Student: How does a nanobody grip a patch of loops where acidic side chains lie among hydrophobic ones? That is the problem at this site on an FHA domain-containing protein from Actinomycetota.

The target sequence is: MASLEIEGVEQTIDLQDKTEHTLGRMDSASHSYPDVDLNPFNAADAGVSRRHAKITRLGEDRYYVMDLSSTNYTFVNGEQLEPFEPKVLTDGDEILLGTLKLFFRA

The starting nanobody is: QVQLVESGGGSVQAGGSLRLSCAASGYTDSIRTMGWFRQAPGKEREGVAALRTSSGKTYYADSVKGRFTVSLDNAKNTVYLQMNSLKPEDTALYYCAALFYYLSGSLEAKFYGYWGQGTQVTVSA

This is the structural model for those sequences.
Amino acid sequence: MASLEIEGVEQTIDLQDKTEHTLGRMDSASHSYPDVDLNPFNAADAGVSRRHAKITRLGEDRYYVMDLSSTNYTFVNGEQLEPFEPKVLTDGDEILLGTLKLFFRA
Amino acid sequence: QVQLVESGGGSVQAGGSLRLSCAASGYTDSIRTMGWFRQAPGKEREGVAALRTSSGKTYYADSVKGRFTVSLDNAKNTVYLQMNSLKPEDTALYYCAALFYYLSGSLEAKFYGYWGQGTQVTVSA
């Protein structure tokens, strides 16, 4: 059902198990423990913050993304998000965390 | 903050059985996937089996399908690996690992962020 695809990556991230998923880079030295650790997907090279963005499910099939005041911003279909301001996601939306490209699938 | 402790390793003759346990403690409510991995001397760590904690859906490496079964006891926050029809090539250090999200179809160690210390399984000819 709802998932994230990462450009060039075969595996997909299932979003159905929680109402919120924090996206970022795990870093034990700074006590950063996002729900989805993007380090395996070259997130540091892409400029992904330790706490970069959050995807929230409201109701049974509505999803929002929110930038968490990231260093290199969150973009949805080329639009830079204001920090902490939710943006509705629809099927096929491109999400850029810095330069890391994701696609939302409903 | 989540801790994983494996147990149940040992020595067994080919054709025998062993049951491994992995007890999880700490922020266990956030665990979404638990996996079993193994590493033989001189080889890379490889995925053996994984389980989604909410649905109980399981995944197995081709080399162990039909012989190994992964299961979960939610009340004890413990995942098990039942290993039947053991072969000498199953000899390895077995690790438990955890993820805080679901990743489709992956038994690749690089995706897992939380690991136990390992328990040795030795299968003699």

Tutor: It has to cover nonpolar surface while giving nearby polar groups partners or access to water. All structures and binding outcomes here come from computation, not measurement. Numbering is sequential along each chain, with no antibody scheme.

At the start, the binder's CDR3 pairs its backbone with target T12 and D14, and its F111 rests against target Q11, P40 and F41. Binder R32 and R52 form salt bridges with target D17 and D14, respectively.

Student: What does the mutation Y102->N do in the binder's CDR3?

Tutor: It is predicted to improve binding, making this design the running best. Tyrosine lies against target D14 and D17. Asparagine keeps the backbone hydrogen bond with D14 and adds a hydrogen bond to D17. A small amide plausibly suits these acidic neighbours better than a ring.

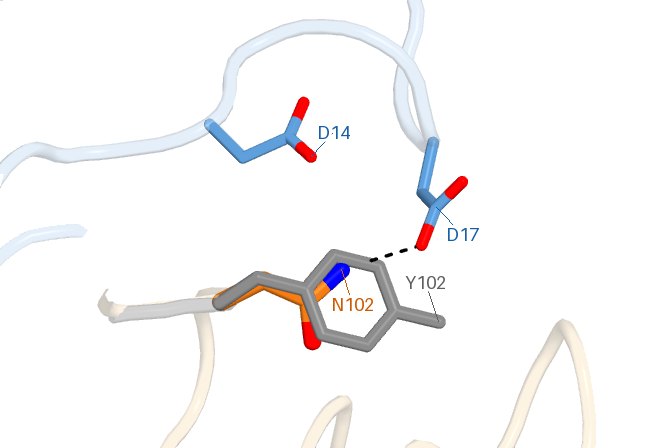
Y102->N is shown beside target D14 and D17, with the old side chain gray, the new one orange and target residues blue. These views use one predicted model apiece and draw its polar contacts as dashes; only those that persist from model to model count as bonds in the text.

Student: What about S30->G in CDR1 with E108->S in CDR3?

Tutor: The pair is predicted to impair binding severely. In the running best, S30 grazes target K18, and E108 sits near the like charge of target E10. Removing that repulsion sounds helpful, but the design has no reliable pose to explain the loss.

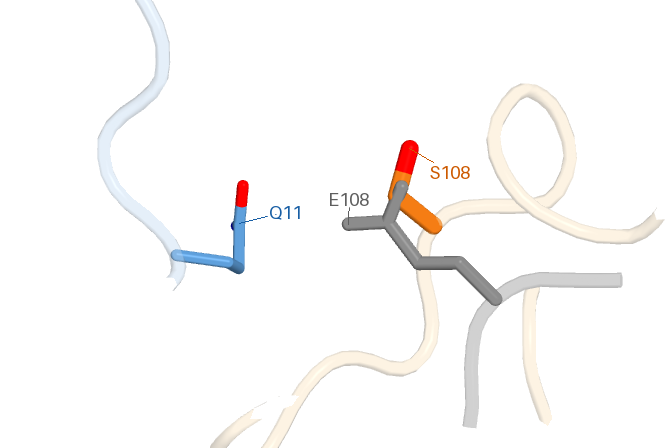
E108->S is shown with target Q11.

Student: And if E108->S comes with R32->K in CDR1?

Tutor: Again the prediction is greatly impaired binding. R32 lies against target K18, positive beside positive, and lysine keeps that charge. The new contacts are uncertain. Both pairs share E108->S, which casts suspicion on it without isolating it.

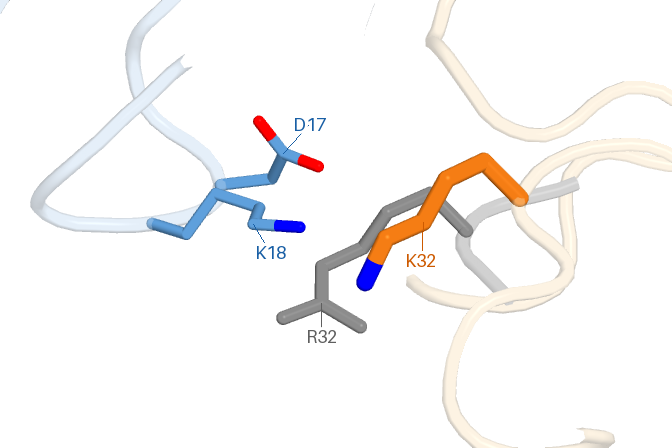
R32->K is shown with target D17 and K18.

Student: How does Y101->S in CDR3 fare alone?

Tutor: It is predicted to impair binding, so the running best still carries only Y102->N. The ring covers target I13 and V36. Serine probably gives up that hydrophobic contact with nothing to compensate in this design, though its placement is unclear.

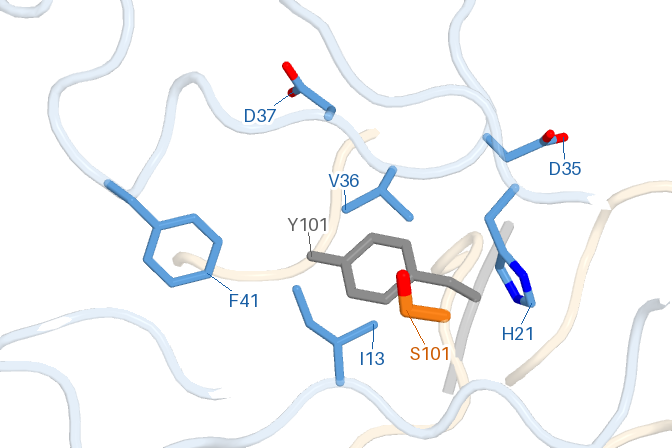
Y101->S is laid onto the earlier design's pose, near target I13, V36 and D37.

Student: Suppose R32->K and Y101->S are combined with G113->L in CDR3.

Tutor: Together they are predicted to improve binding, and all three are carried forward. Where arginine sits against target K18, K32 forms a salt bridge with target D17 and touches D35. S101 only brushes target I13, V36 and D37. G113 hardly reaches target M26, whereas leucine settles on target N39 and P40.

Elsewhere, binder F100 gains contact with target M26 and a backbone hydrogen bond with D37, and binder Y27 meets target Y33. Binder S104 loses a hydrogen bond to target T12. The loop may be reseating in a way that accommodates serine, but no single mutation can take the credit.

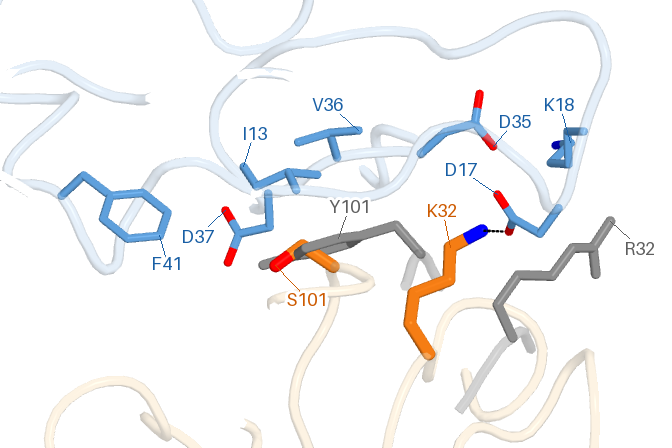
Y101->S and R32->K are shown with target I13, D17, K18, D35, V36 and D37.

Student: What happens with F100->L, L103->Q and Y114->W, all in CDR3?

Tutor: Predicted binding is badly impaired. Beforehand, F100 and Y114 both touch target M26, and L103 lies on target Q11 and F41. Reshaping two aromatics and making the leucine polar could spoil that fit, but no dependable pose shows which matters.

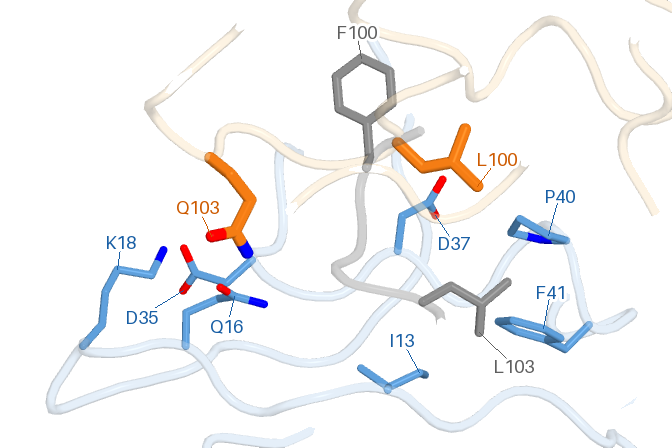
F100->L and L103->Q are shown with target residues including I13, D37, P40 and F41.

Student: And F100->W with S104->A, in the same loop?

Tutor: This is also predicted to impair binding sharply, and the new contacts are unresolved. F100 fits against target M26 and D37, while S104 hydrogen-bonds to the backbone of target T12. Tryptophan may be too bulky, and alanine has no hydroxyl to offer.

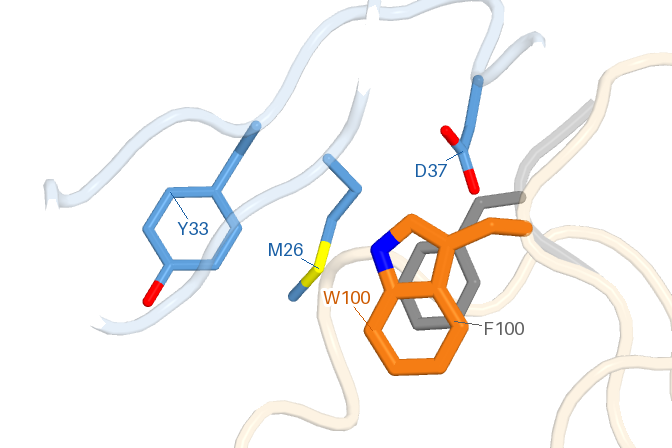
F100->W is shown with target M26, Y33 and D37.

Student: How about S30->V, F100->T and Y114->F?

Tutor: They are predicted to impair binding heavily, with no trustworthy placement. S30 only skims target Y33, whereas F100 and Y114 sit on target M26. Designs with leucine, tryptophan and threonine at 100 all lose, suggesting that phenylalanine fits well, although each carries other mutations.

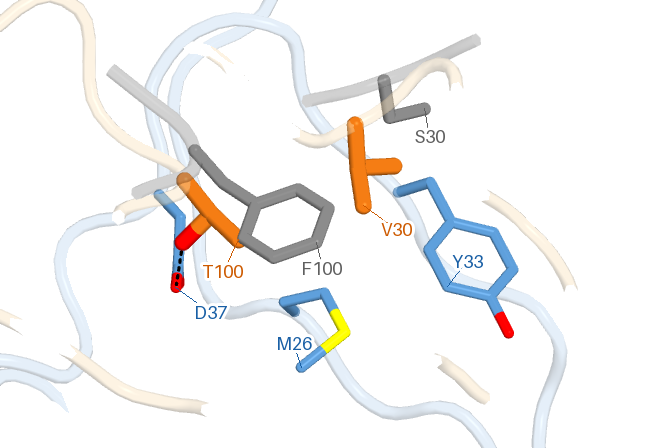
F100->T and S30->V are shown with target M26, Y33 and D37.

Student: What does S30->G do by itself?

Tutor: Predicted binding is essentially unchanged, and the running best stands. Glycine gives up the faint touch on target Y33, while binder Y27 picks up target M26. The serine side chain seems to contribute little.

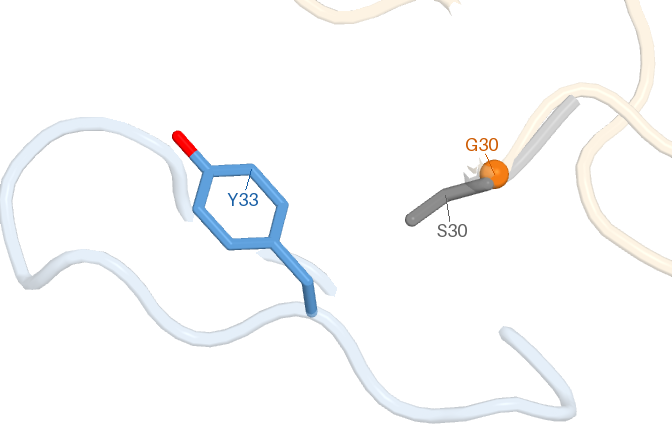
S30->G is shown with target Y33.

Student: And K32->A in CDR1?

Tutor: That single mutation is predicted to impair binding greatly. Alanine loses the salt bridge with target D17 and the contact with D35. New contacts from binder S101 to target D37, and from binder L103 and S104 to target T12, do not compensate. A long, positive side chain appears to suit this acidic area.

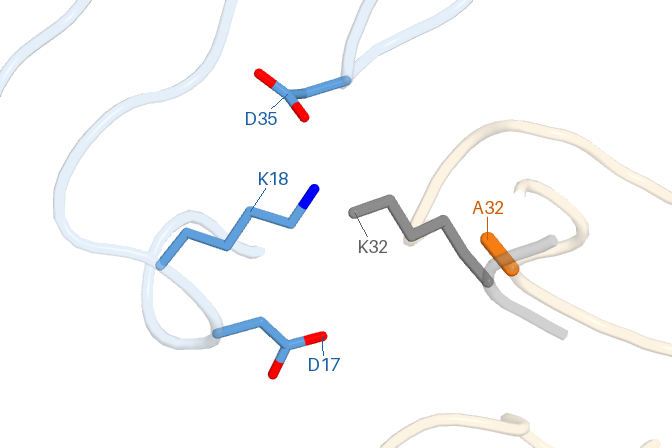
K32->A is shown with target D17, K18 and D35.

Student: What comes of S30->G and S101->R, with R52->S in CDR2?

Tutor: Binding is predicted to be severely impaired, and the pose is uncertain. S30 and S101 touch the target only lightly, but R52 has a salt bridge with target D14 that serine cannot make. Arginine at 101 might also crowd target I13 and V36. These effects cannot be separated.

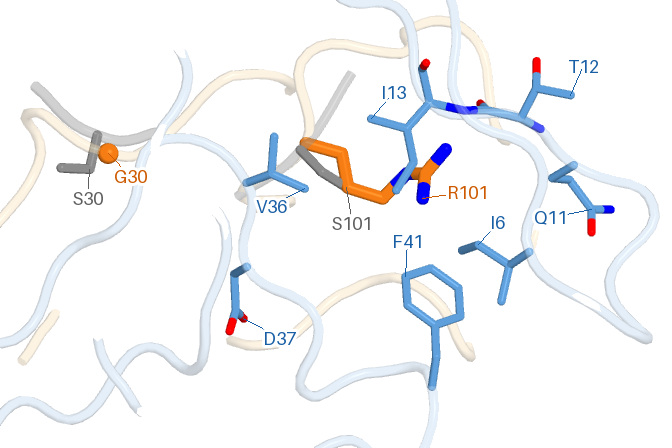
S101->R and S30->G are laid onto the earlier design's pose, with target I13, V36, D37 and F41.

Student: What about T33->I in the binder's CDR1?

Tutor: It is predicted to improve binding and joins the running best. Neither side chain has a lasting contact with the target. Binder S101 gains a hydrogen bond to the backbone of target D37, and binder E108 gains one to target Q11. Meanwhile binder K32 loses its salt bridge, and N102 stops leaning on target D14. The benefit is presumably indirect, perhaps through how the loops sit.

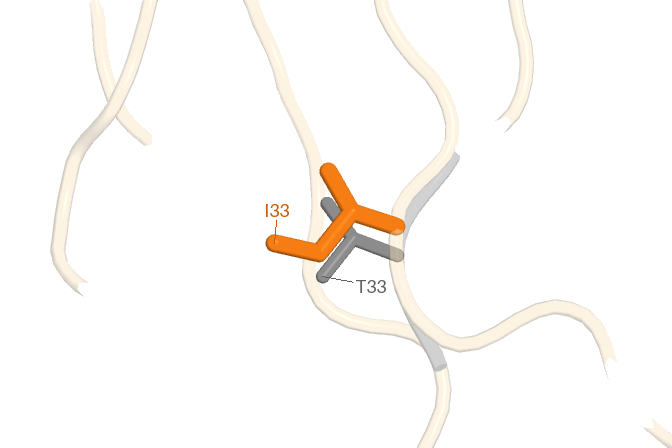
T33->I is shown with no target residue close enough to draw.

Student: How do Y27->D in CDR1 and L103->I in CDR3 fare together?

Tutor: They are predicted to impair binding markedly. Y27 rests on target Y33, and L103 on target Q11 and F41. Aspartate replaces an aromatic ring with a negative charge facing an already acidic site, while isoleucine branches closer to the backbone than leucine. Either could hurt, and the pose is too uncertain to tell.

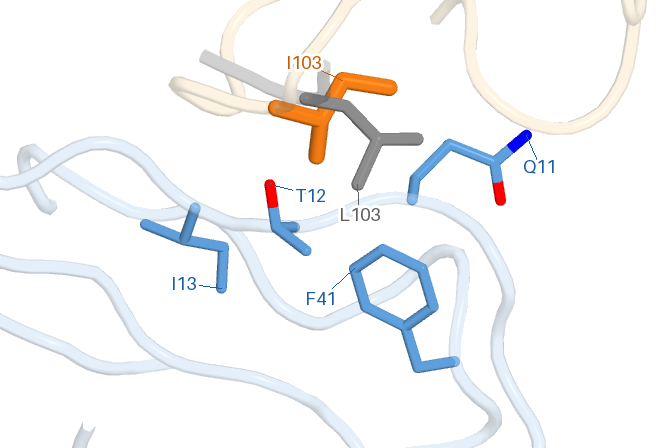
L103->I is shown with target Q11, T12, I13 and F41.

Student: What happens with S55->D in CDR2?

Tutor: Predicted binding stays about level, so this design is set aside. Neither residue engages the target steadily. Binder N102 loses its hydrogen bond to target D17, apparently at little cost.

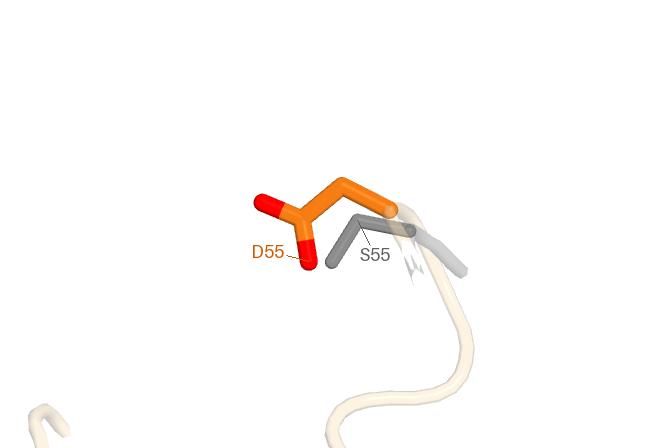
S55->D is shown with no target residue near enough to draw.

Student: And S30->G together with S55->D?

Tutor: The combination is predicted to improve binding, and both mutations enter the running best. S30's light touch on target Y33 disappears, and neither new residue holds a steady contact. Binder Y27 gains target M26, but binder K32 nears the like charge of target K18, and N102 loses its hydrogen bond to target D17. Each mutation is about neutral alone, S30->G in an earlier design, and these contacts do not clearly explain the joint gain.

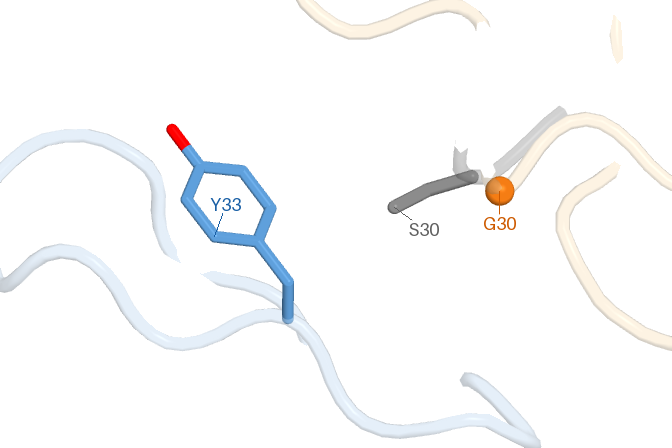
S30->G is shown beside target Y33.

Student: What do S104->V and F111->L do in CDR3?

Tutor: They are predicted to impair binding strongly. Valine keeps the backbone pairing with target T12 but loses serine's additional hydrogen bond there. F111 spans target V9, Q11, P40 and F41, whereas leucine reaches only Q11. Both losses plausibly matter, and a new contact between binder L103 and target I13 does not make up for them.

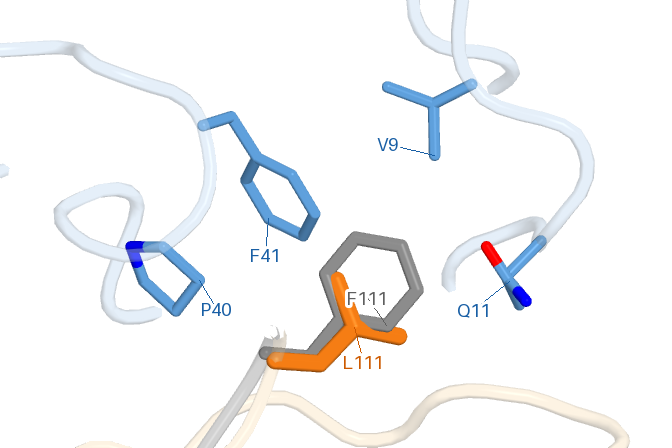
F111->L is shown with target V9, Q11, P40 and F41.

Student: How about F100->I with G105->M, also in CDR3?

Tutor: Predicted binding is greatly impaired, with no settled pose. F100 lies on target M26 and D37 and pairs with the D37 backbone, an arrangement that branched isoleucine may disturb. G105 just grazes target Q11, and there may be little room for methionine.

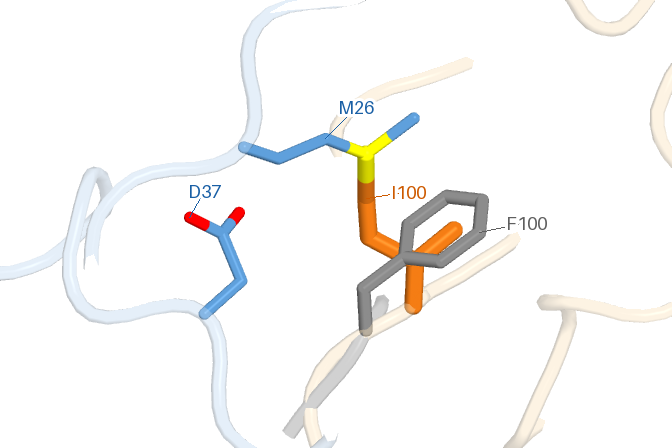
F100->I is shown with target M26 and D37.

Student: What follows from Y27->A, L103->G and S104->F?

Tutor: The three are predicted to impair binding severely. Alanine and glycine remove the bulk that Y27 lays on target M26 and Y33, and that L103 lays on target Q11 and F41. Phenylalanine puts a large ring where serine hydrogen-bonds to target T12. Any of these could be responsible, as the new contacts are unresolved.

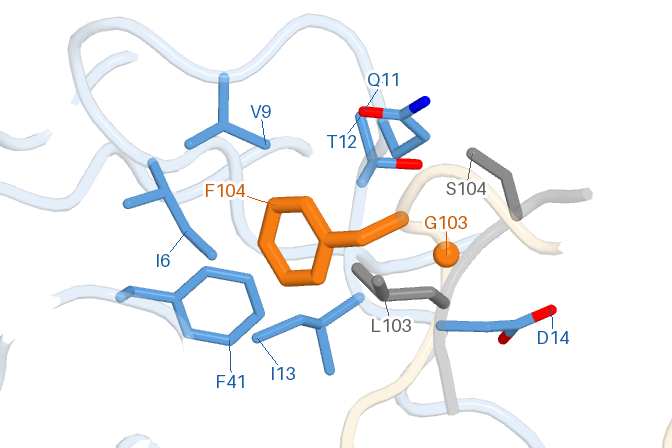
L103->G and S104->F are laid onto the earlier design's pose, with target Q11, T12, I13 and F41.

Student: And N102->Y, which restores the starting residue?

Tutor: It is predicted to impair binding, so asparagine stays. Both residues pair with the backbone of target D14, and tyrosine adds contact with D17. Binder K32 leaves target K18 and hydrogen-bonds to the backbone of target D35. Asparagine is favored even without its hydrogen bond to D17, suggesting that its small size and polarity matter more than that one bond.

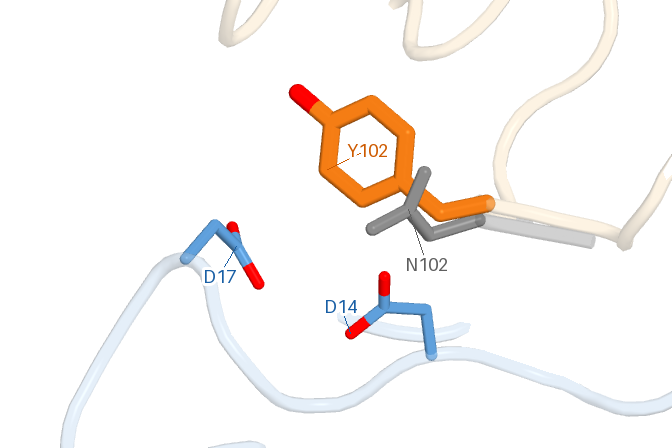
N102->Y is shown with target D14 and D17.

Student: Which design is best overall?

Tutor: The one carrying S30->G, R32->K, T33->I, S55->D, Y101->S, Y102->N and G113->L. It is predicted to bind far better than the start, and its interface is modelled with confidence.

Its sequence is: QVQLVESGGGSVQAGGSLRLSCAASGYTDGIKIMGWFRQAPGKEREGVAALRTSDGKTYYADSVKGRFTVSLDNAKNTVYLQMNSLKPEDTALYYCAALFSNLSGSLEAKFYLYWGQGTQVTVSA

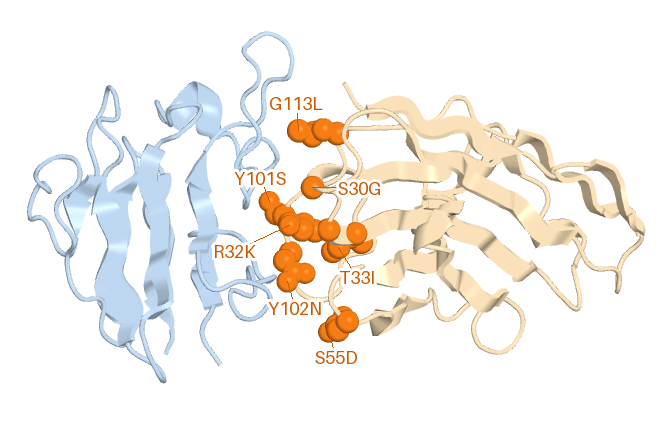
The final complex is shown with the target pale blue, the binder pale orange and the side chains that differ from the start as orange spheres.

Student: So what does this target want from a binder?

Tutor: The predictions favor a CDR3 whose backbone pairs with target D37, D14 and T12 through binder positions 100, 102 and 104. Around it they favor aromatic and hydrophobic cover: F100 and Y114 on target M26, L103 and F111 on target Q11 and F41, L113 on target N39 and P40, and Y27 on target M26 and Y33. Small polar side chains suit binder 102 and 104, while serine at 101 is favored only in company with K32 and L113. Long, positive side chains suit binder 32 and 52, near the target's aspartates. Binder I33, and G30 with D55, seem to help indirectly.

The clearest things to avoid are alanine at 32 and tyrosine at 102, each predicted to impair binding on its own. The predictions also disfavor designs that replace binder Y27, R52, F100, L103, S104, E108, F111 or Y114, though those mutations always come with others, so their individual costs remain uncertain.